Engineer: The target is a Treponema methyltransferase type 12 domain-containing protein: MPNSFRMGIMDTAYFDSKAETWDARSARALRAEKIYNGIIAELYMNPGDHVLDFGCGTGLLGFQFIDAAGTVTFADTSSGMLEQVRKKAASLQGGKVKILDLTKHDVAETYNIIVSLLALHHIEDVEGTVYNLASHVGENGYICFSDLDLEDGSFHYPEVAPHNGIDRTVITDALRKGGMDIICNKTVYTEEKIIDGTVKTYPIFLIIGKRVG

The starting nanobody is: EVQLVESGGGLVQPGGSLRLSCAASGFIFKYLGMSWVRQAPGKGLEWIGRIGYYDGIDYNPSLKSLVTISRDNSKNTLYLQMNSLRAEDTATYYCARGFAFAYESGTESISGRTYWGQGTTVTVSS

The predicted pose of the binder on its target:
């Protein structure tokens, strides 16, 4: 089934099988925290803001917005990941967390802030996804993408993602076409991996668009 | 500028069928969700359904057996096929961008940038 949110079957099943242990105090949690700090340095939140964590996984980025936001919607294709979001949300006040299963429903609401961490390089149509998400940003709202810069395919090796990182201009062009002003475009984190005895580095960018007016 | 132009309305007998069209311009049609909405004389707006970015389609449960929403991205055109029409289906039919039922909240949602056509009138009468 062709879909802008479709991930490979192995990717979804693989993430479902790992959901229970994904959040163990790890490099992933520390990375998400650094990226969150980079985002909040560039924008203003209001009480009652509605936040969308697009491609949320177990919610490592989205849950950091809980105290400041009115609600956070967690959107993903993986039922295993969304179940971990539900478990984490169990101790929170009702109405703070919403779940959006992207295999069943499209994004339909307007959000004050949309965030996405390491989701876009798994999506076949990056331009269409970015343009679509921009249309769901309300007046004076923000959209924040943090993802891999272009790389040689080794980041997920031996797995294959639809994209070996993302050319930032694909995102910035789509945001501008969607009426957004680019207010941030920088490297916010550098991932390191040891591959065949060699340390390889993978810059992760942060791009923020703002809807003025 | 965003423009939405509905067509295909008219007089139809009960039990008949009708296909409405909505020609869209001023935005990248294939990347955005679109809705059909109707307003019967003297009544409020009734959301019919939404076709999302790709294949996601949501319908008003009370209407889903009667209508089919589709789109042709090569023609920037949204369609509403209506079958087994009844007198109560008499209404002005609008295509809209930014008006939807938001499943995650369970409520109708109007985004801050809602765009409407002028509508096309369907009259179901013998």
């Amino acid at each position: 089934m062709p879909n802008s949110f479709r991930m490979g079957i192995m990717d979804t099943a693989y993430f479902d099988s790992k959901a229970e242990t994904w959040d163990a105090r790890s490099a992933r949690a520390l990375r998400a925290e650094k990226i969150y700090n980079g985002i909040i340095a560039e924008l203003y939140m209001n009480p009652g803001d509605h936040v969308l964590d697009f491609g949320c996984g177990t919610g490592l980025l989205g849950f950091q917005f809980i105290d400041a936001a009115g609600t956070v919607t967690f959107a993903d294709t993986s039922s295993g990941m969304l179940e971990q979001v539900r478990k984490k949300a169990a101790s929170l006040q009702g109405g703070k967390v919403k779940i959006l299963d992207l295999t069943k429903h499209d994004v339909a609401e307007t959000y004050n802030i949309i965030v996405s961490l390491l989701a876009l390089h798994h999506i076949e149509d990056v331009e269409g996804t970015v343009y679509n998400l921009a249309s769901h940003v309300g007046e004076n709202g923000y959209i924040c993408f943090s993802d891999l810069d272009l790389e040689d395919g080794s980041f997920h090796y031996p797995e294959v993602a639809p994209h070996n990182g993302i050319d930032r201009t694909v995102i910035t062009d789509a945001l501008r076409k969607g009426g957004m002003d680019i207010i941030c475009n920088k490297t916010v984190y550098t991932e390191e991996k040891i591959i065949d005895g060699t340390v390889k580095t993978y810059p992760i960018f942060l791009i923020i668009g703002k809807r003025v007016g | 500028e965003v423009q939405l132009v509905e067509s295909g309305g008219g007089l139809v007998q009960p039990g008949g069928s009708l296909r409405l069209s909505c020609a869209a311009s001023g935005f990248i049609f294939k990347y955005l969700g679109m809705s059909w909405v109707r307003q019967a004389p003297g009544k409020g707006l009734e959301w019919i359904g939404r076709i999302g970015y790709y294949d996601g389609i949501d319908y008003n449960p009370s209407l889903k057996s009667l209508v089919t929403i589709s789109r042709d991205n090569s023609k920037n055109t949204l369609y509403l096929q209506m079958n087994s029409l009844r007198a109560e289906d008499t209404a002005t039919y609008y295509c809209a961008r930014g008006f939807a039922f938001a499943y995650e909240s369970g409520t109708e949602s109007i985004s801050g940038r809602t765009y409407w056509g002028q509508g096309t009138t369907v009259t179901v009468s013998s």

How does it sit?

Analyst: All structures and binding effects here are computed, with no experiment behind them. Numbering is sequential along each chain, not by antibody convention.

In CDR1, I28, Y31 and L32 gather around the target's helical Y131. In CDR2, R50 forms a salt bridge with target D106, while Y53 lies against the helix and hydrogen-bonds to target D106, D125 and T129. In CDR3, A102, Y103 and R113 meet target E109, H105 and R211, respectively.

Engineer: What does E104A+S105K do in CDR3?

Analyst: It is predicted to impair binding. E104 only grazes target K98 and I99, and neither new residue holds a contact. The pose shifts, costing binder Y53 its bond to target T129 and binder R113 its packing.

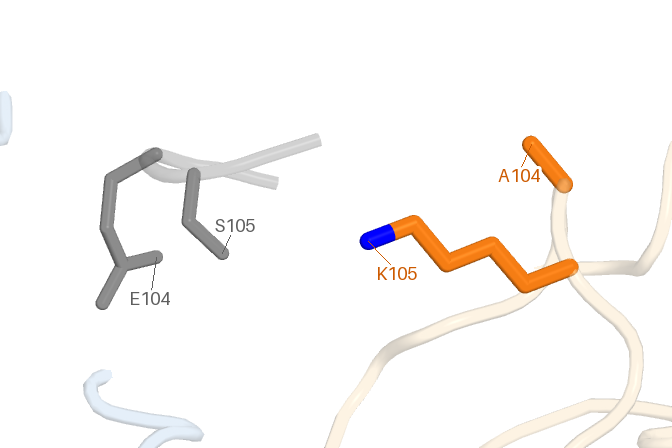
E104A+S105K, with old side chains gray and new ones orange; target residues, blue elsewhere, are too distant to appear. Each close-up shows one of several predicted models, with close polar atoms joined by dashes; a bond that most other predictions lack is treated as absent in the text.

Engineer: And L32Q+R50V?

Analyst: Predicted binding is greatly reduced, and the mutant cannot be placed reliably. It removes both the leucine against target Y131 and the arginine paired with target D106, so either loss could be responsible.

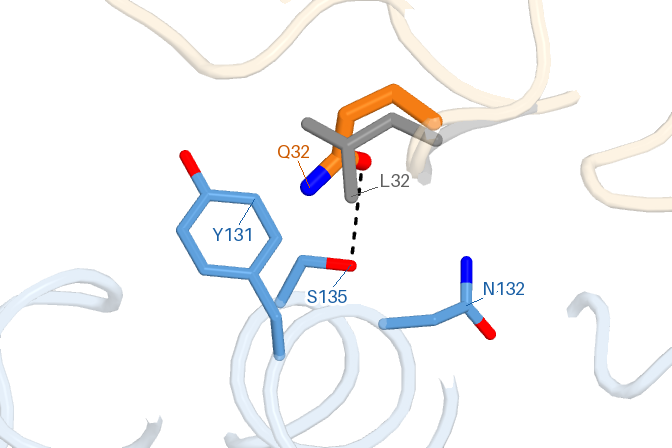
L32Q beside target Y131, N132 and S135.

Engineer: What about Y53P+D55F in CDR2?

Analyst: This is predicted to be severely damaging, with no dependable pose. D55 merely brushes target M1. Proline lacks Y53's aromatic ring, hydroxyl and backbone NH, a plausible cause, though the substitutions are not separated.

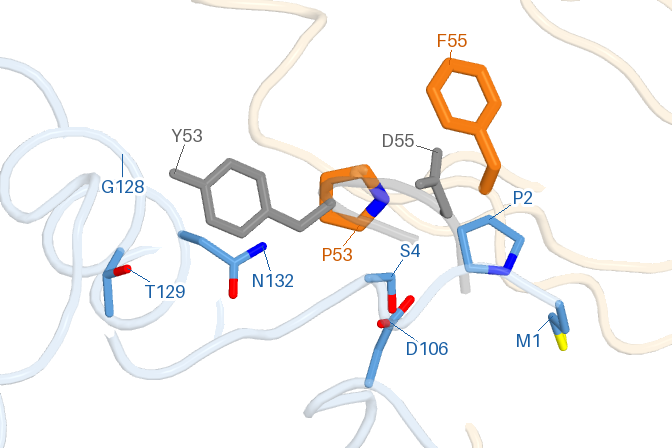
Y53P+D55F with target M1, D106, G128, T129 and N132.

Engineer: How does Y53L+A102K fare?

Analyst: Predicted binding is sharply reduced, and the placement is uncertain. Leucine cannot reproduce tyrosine's side-chain hydrogen bonds, and lysine may crowd the spot where alanine meets target E109.

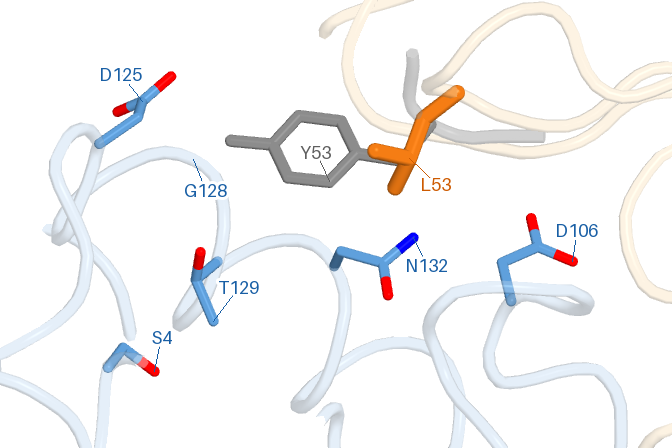
Y53L with target D106, D125, T129 and N132.

Engineer: And G33L+Y53L?

Analyst: It is predicted to impair binding. In a shifted pose, CDR1's L33 gains packing against target D106 and A108, but L53 keeps only target N132. The added packing apparently cannot replace the tyrosine's network.

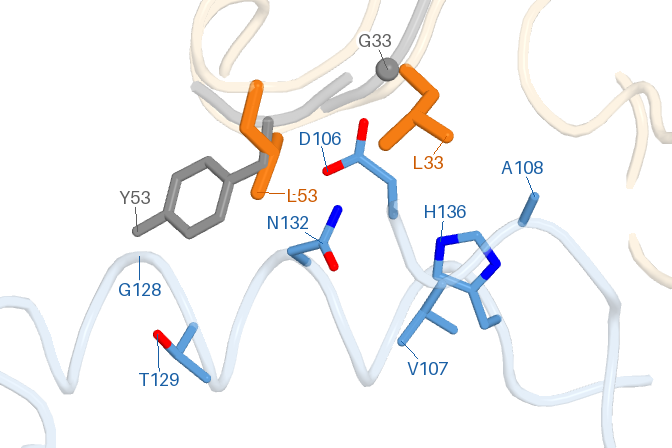
G33L+Y53L with target D106, A108 and N132.

Engineer: What happens with Y31N?

Analyst: It is predicted to be highly damaging, leaving no reliable pose. Y31 covers target E127, G128 and Y131, a stretch of helix that asparagine is probably too small and polar to cover.

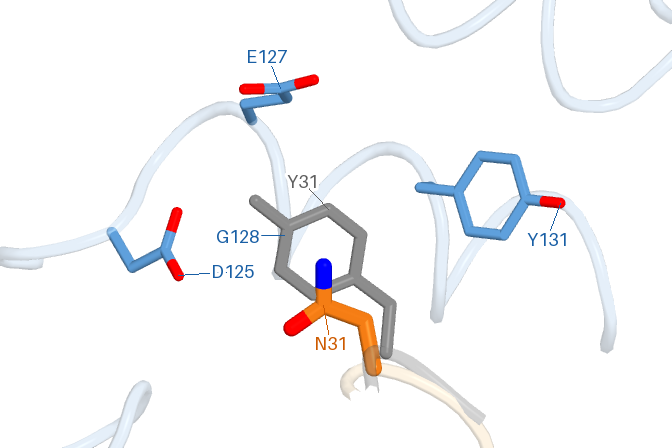
Y31N overlaid on the earlier pose, near target E127, G128 and Y131.

Engineer: What about S109E+R113Y in CDR3?

Analyst: Predicted binding is reduced. Position 109 makes no lasting contact either way, and Y113 gives up the packing against target R211. The pose moves: binder F99 gains target A108, but binder Y53 loses its bond to target T129.

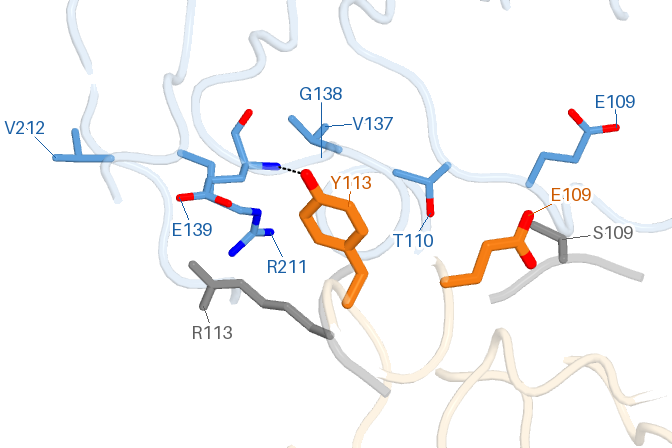
S109E+R113Y with target E109, T110 and R211.

Engineer: And R113Q alone?

Analyst: It is predicted to be tolerated, with little change. Glutamine removes a positive charge beside target R211 but also most of the packing, effects that may cancel. The starting design remains the current lead.

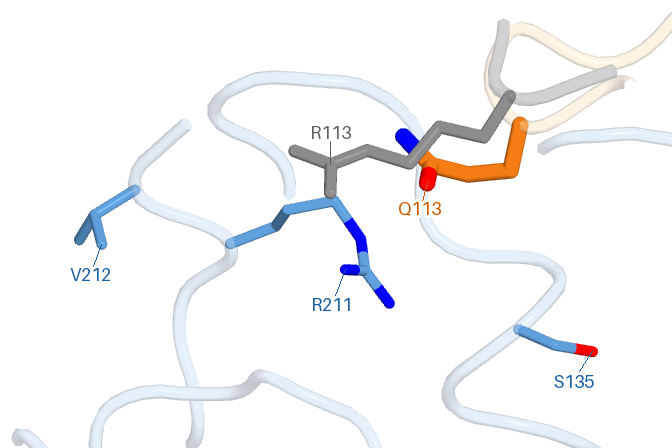
R113Q near target S135, R211 and V212.

Engineer: What does Y54S+D55G do in CDR2?

Analyst: It is predicted to improve binding and becomes the current lead. Y54 has no stable partner, whereas S54 hydrogen-bonds to target D106 through backbone and side chain and rests against target N3 and S4. G55 may help by adding flexibility and removing a negative charge near that aspartate, but the credit belongs to the pair.

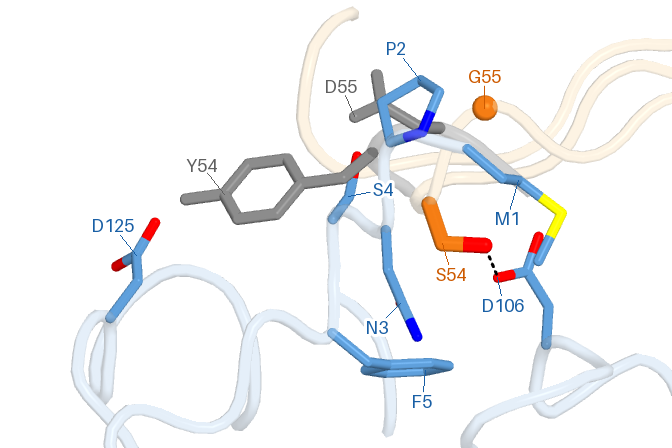
Y54S+D55G with target N3, S4, F5 and D106.

Engineer: How does R50L+S111Y compare with that?

Analyst: Predicted binding is greatly reduced. R50, now only lightly touching target D106 and A108, gives way to a disengaged leucine. CDR3's Y111 gains target E109, but binder Y53 loses target S4 and F5, and binder Y103 loses target L100. These changes do not fully explain so large a drop.

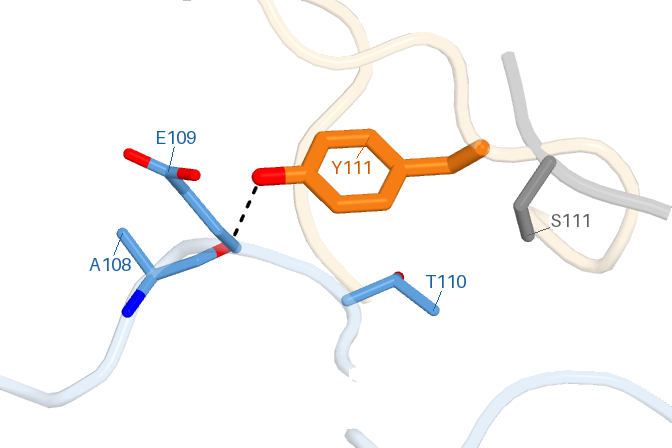
S111Y beside target A108, E109 and T110.

Engineer: And G56I+A102D?

Analyst: The pair is predicted to be advantageous and is carried forward. In CDR2, I56 packs against target K104 and H105, where glycine offers no side chain. In CDR3, D102 adds a salt bridge to target K98 while staying against target E109, despite their like charges. Either substitution, or both, could supply the gain.

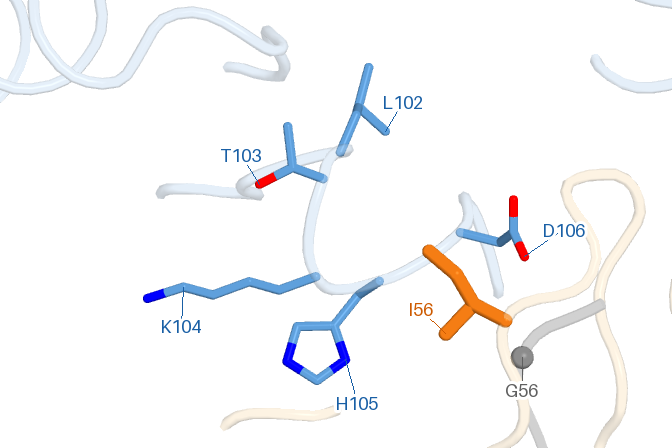
G56I beside target K104, H105 and D106.

Engineer: What about F99L in CDR3?

Analyst: Predicted binding is improved, so L99 joins the current lead. Both side chains only skim target A108. Elsewhere, binder Y53 gains packing against target T129, and binder R50 loses a hydrogen bond to target V107. The contacts offer no clear explanation.

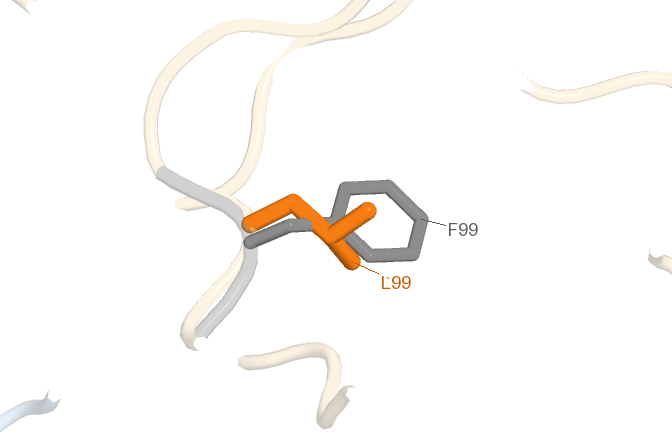
F99L, with no target residue near enough to show.

Engineer: How does L32W fare in CDR1?

Analyst: It is predicted to impair binding. Tryptophan keeps target Y131 and reaches S135, but binder I28 loses its backbone bond to target Y131, and binder Y31 loses target E127. The larger ring seems to displace its neighbours.

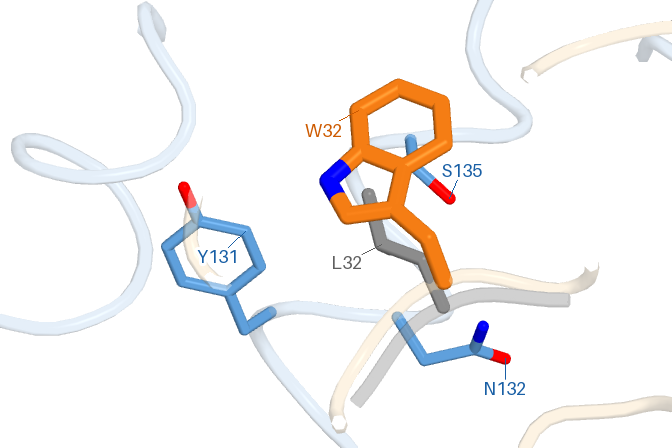
L32W with target Y131, N132 and S135.

Engineer: And L32G?

Analyst: This mutant is predicted to be severely damaging. Glycine gives up the packing against target Y131, and binder I28 again loses its bond. Leucine's intermediate size may be what seats CDR1.

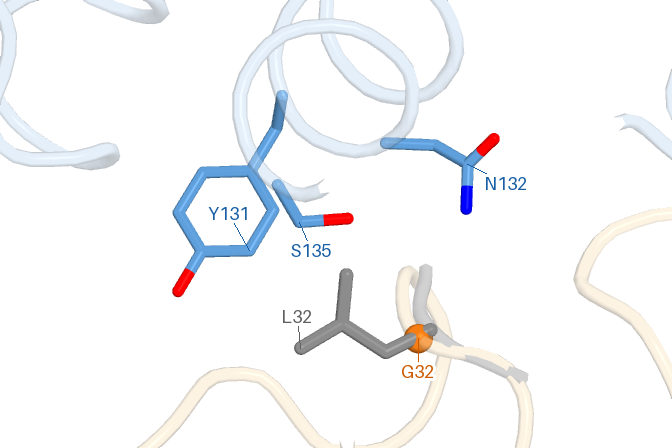
L32G with target Y131, N132 and S135.

Engineer: What does L32Y+S54H do?

Analyst: Predicted binding is much reduced. H54 keeps the bonds to target D106 and adds packing there and at S4 and F5. Y32, however, trades target Y131 for S135, with the same CDR1 losses as tryptophan. That points to position 32 without clearing histidine.

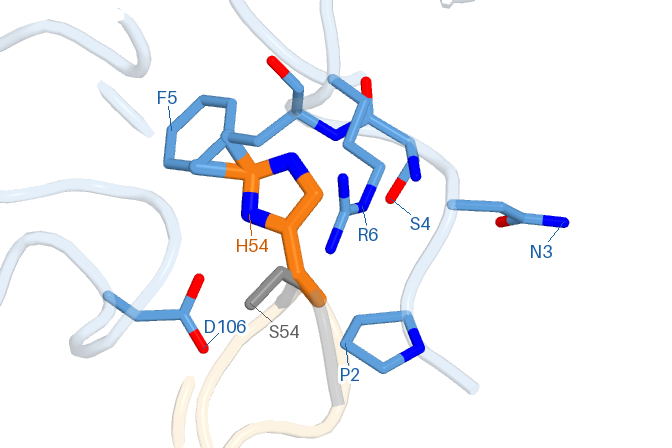
S54H near target S4, F5 and D106.

Engineer: What about L32Q+G52E?

Analyst: It is predicted to impair binding heavily. Q32 exchanges packing against target Y131 for a hydrogen bond to S135. In CDR2, E52 presses a negative charge against target D106, probably unfavorably. Binder D58 also loses its bond to target H105, and binder A100 its contact with target E109.

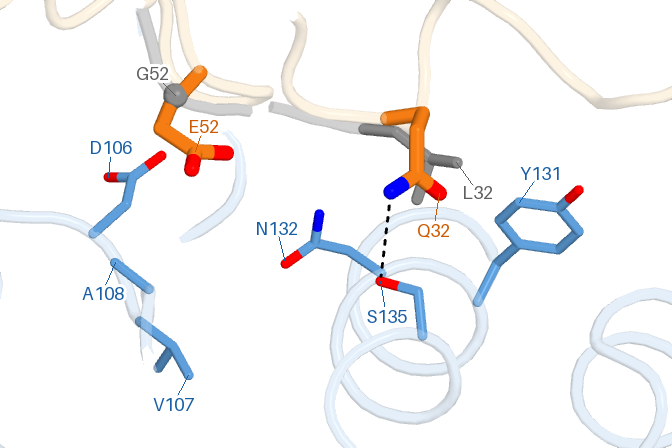
L32Q+G52E with target D106, Y131 and S135.

Engineer: And F101Y in CDR3?

Analyst: Predicted binding is essentially unchanged, and the current lead keeps F101. Either residue bonds to target A108 backbone to backbone, which may explain why an added hydroxyl matters little.

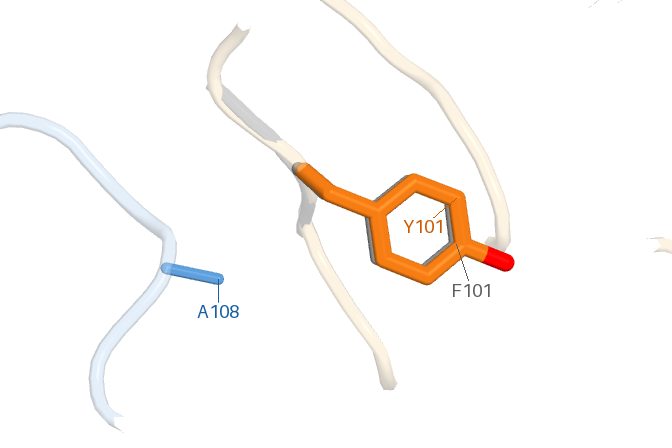
F101Y beside target A108.

Engineer: Which design comes out best overall?

Analyst: The one carrying Y54S+D55G+G56I+F99L+A102D, with a confidently modelled interface and predicted binding far better than the start: EVQLVESGGGLVQPGGSLRLSCAASGFIFKYLGMSWVRQAPGKGLEWIGRIGYSGIIDYNPSLKSLVTISRDNSKNTLYLQMNSLRAEDTATYYCARGLAFDYESGTESISGRTYWGQGTTVTVSS

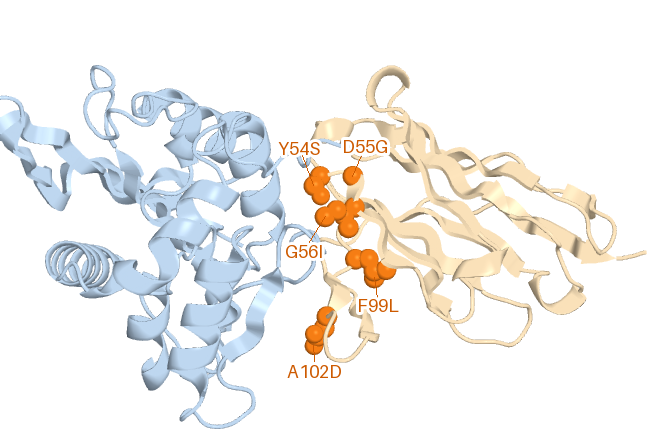
The final complex, with the target pale blue, the binder pale orange and side chains that differ from the start as orange spheres.

Engineer: What does this target want from a binder?

Analyst: Along the target helix, the predictions favor aromatic Y31 and medium-sized, hydrophobic L32 on the binder, with I28's backbone bonded to target Y131. They also favor binder Y53, which combines packing with hydrogen bonds.

Around the target's K104 to D106 loop, they favor a small hydrogen-bonding residue at binder 54 together with glycine at 55, and a hydrophobic side chain at 56. That last preference is seen only alongside binder D102, which pairs with target K98. In CDR3, leucine is preferred to phenylalanine at 99, while tyrosine at 101 and glutamine at 113 are tolerated.

The predictions argue against shrinking or enlarging binder L32 and against losing Y31's ring. From paired substitutions only, they also discourage replacing binder Y53 or R50, or putting an acid at binder 52 beside target D106. Extra contacts are not favored when they cost the existing hold on the helix.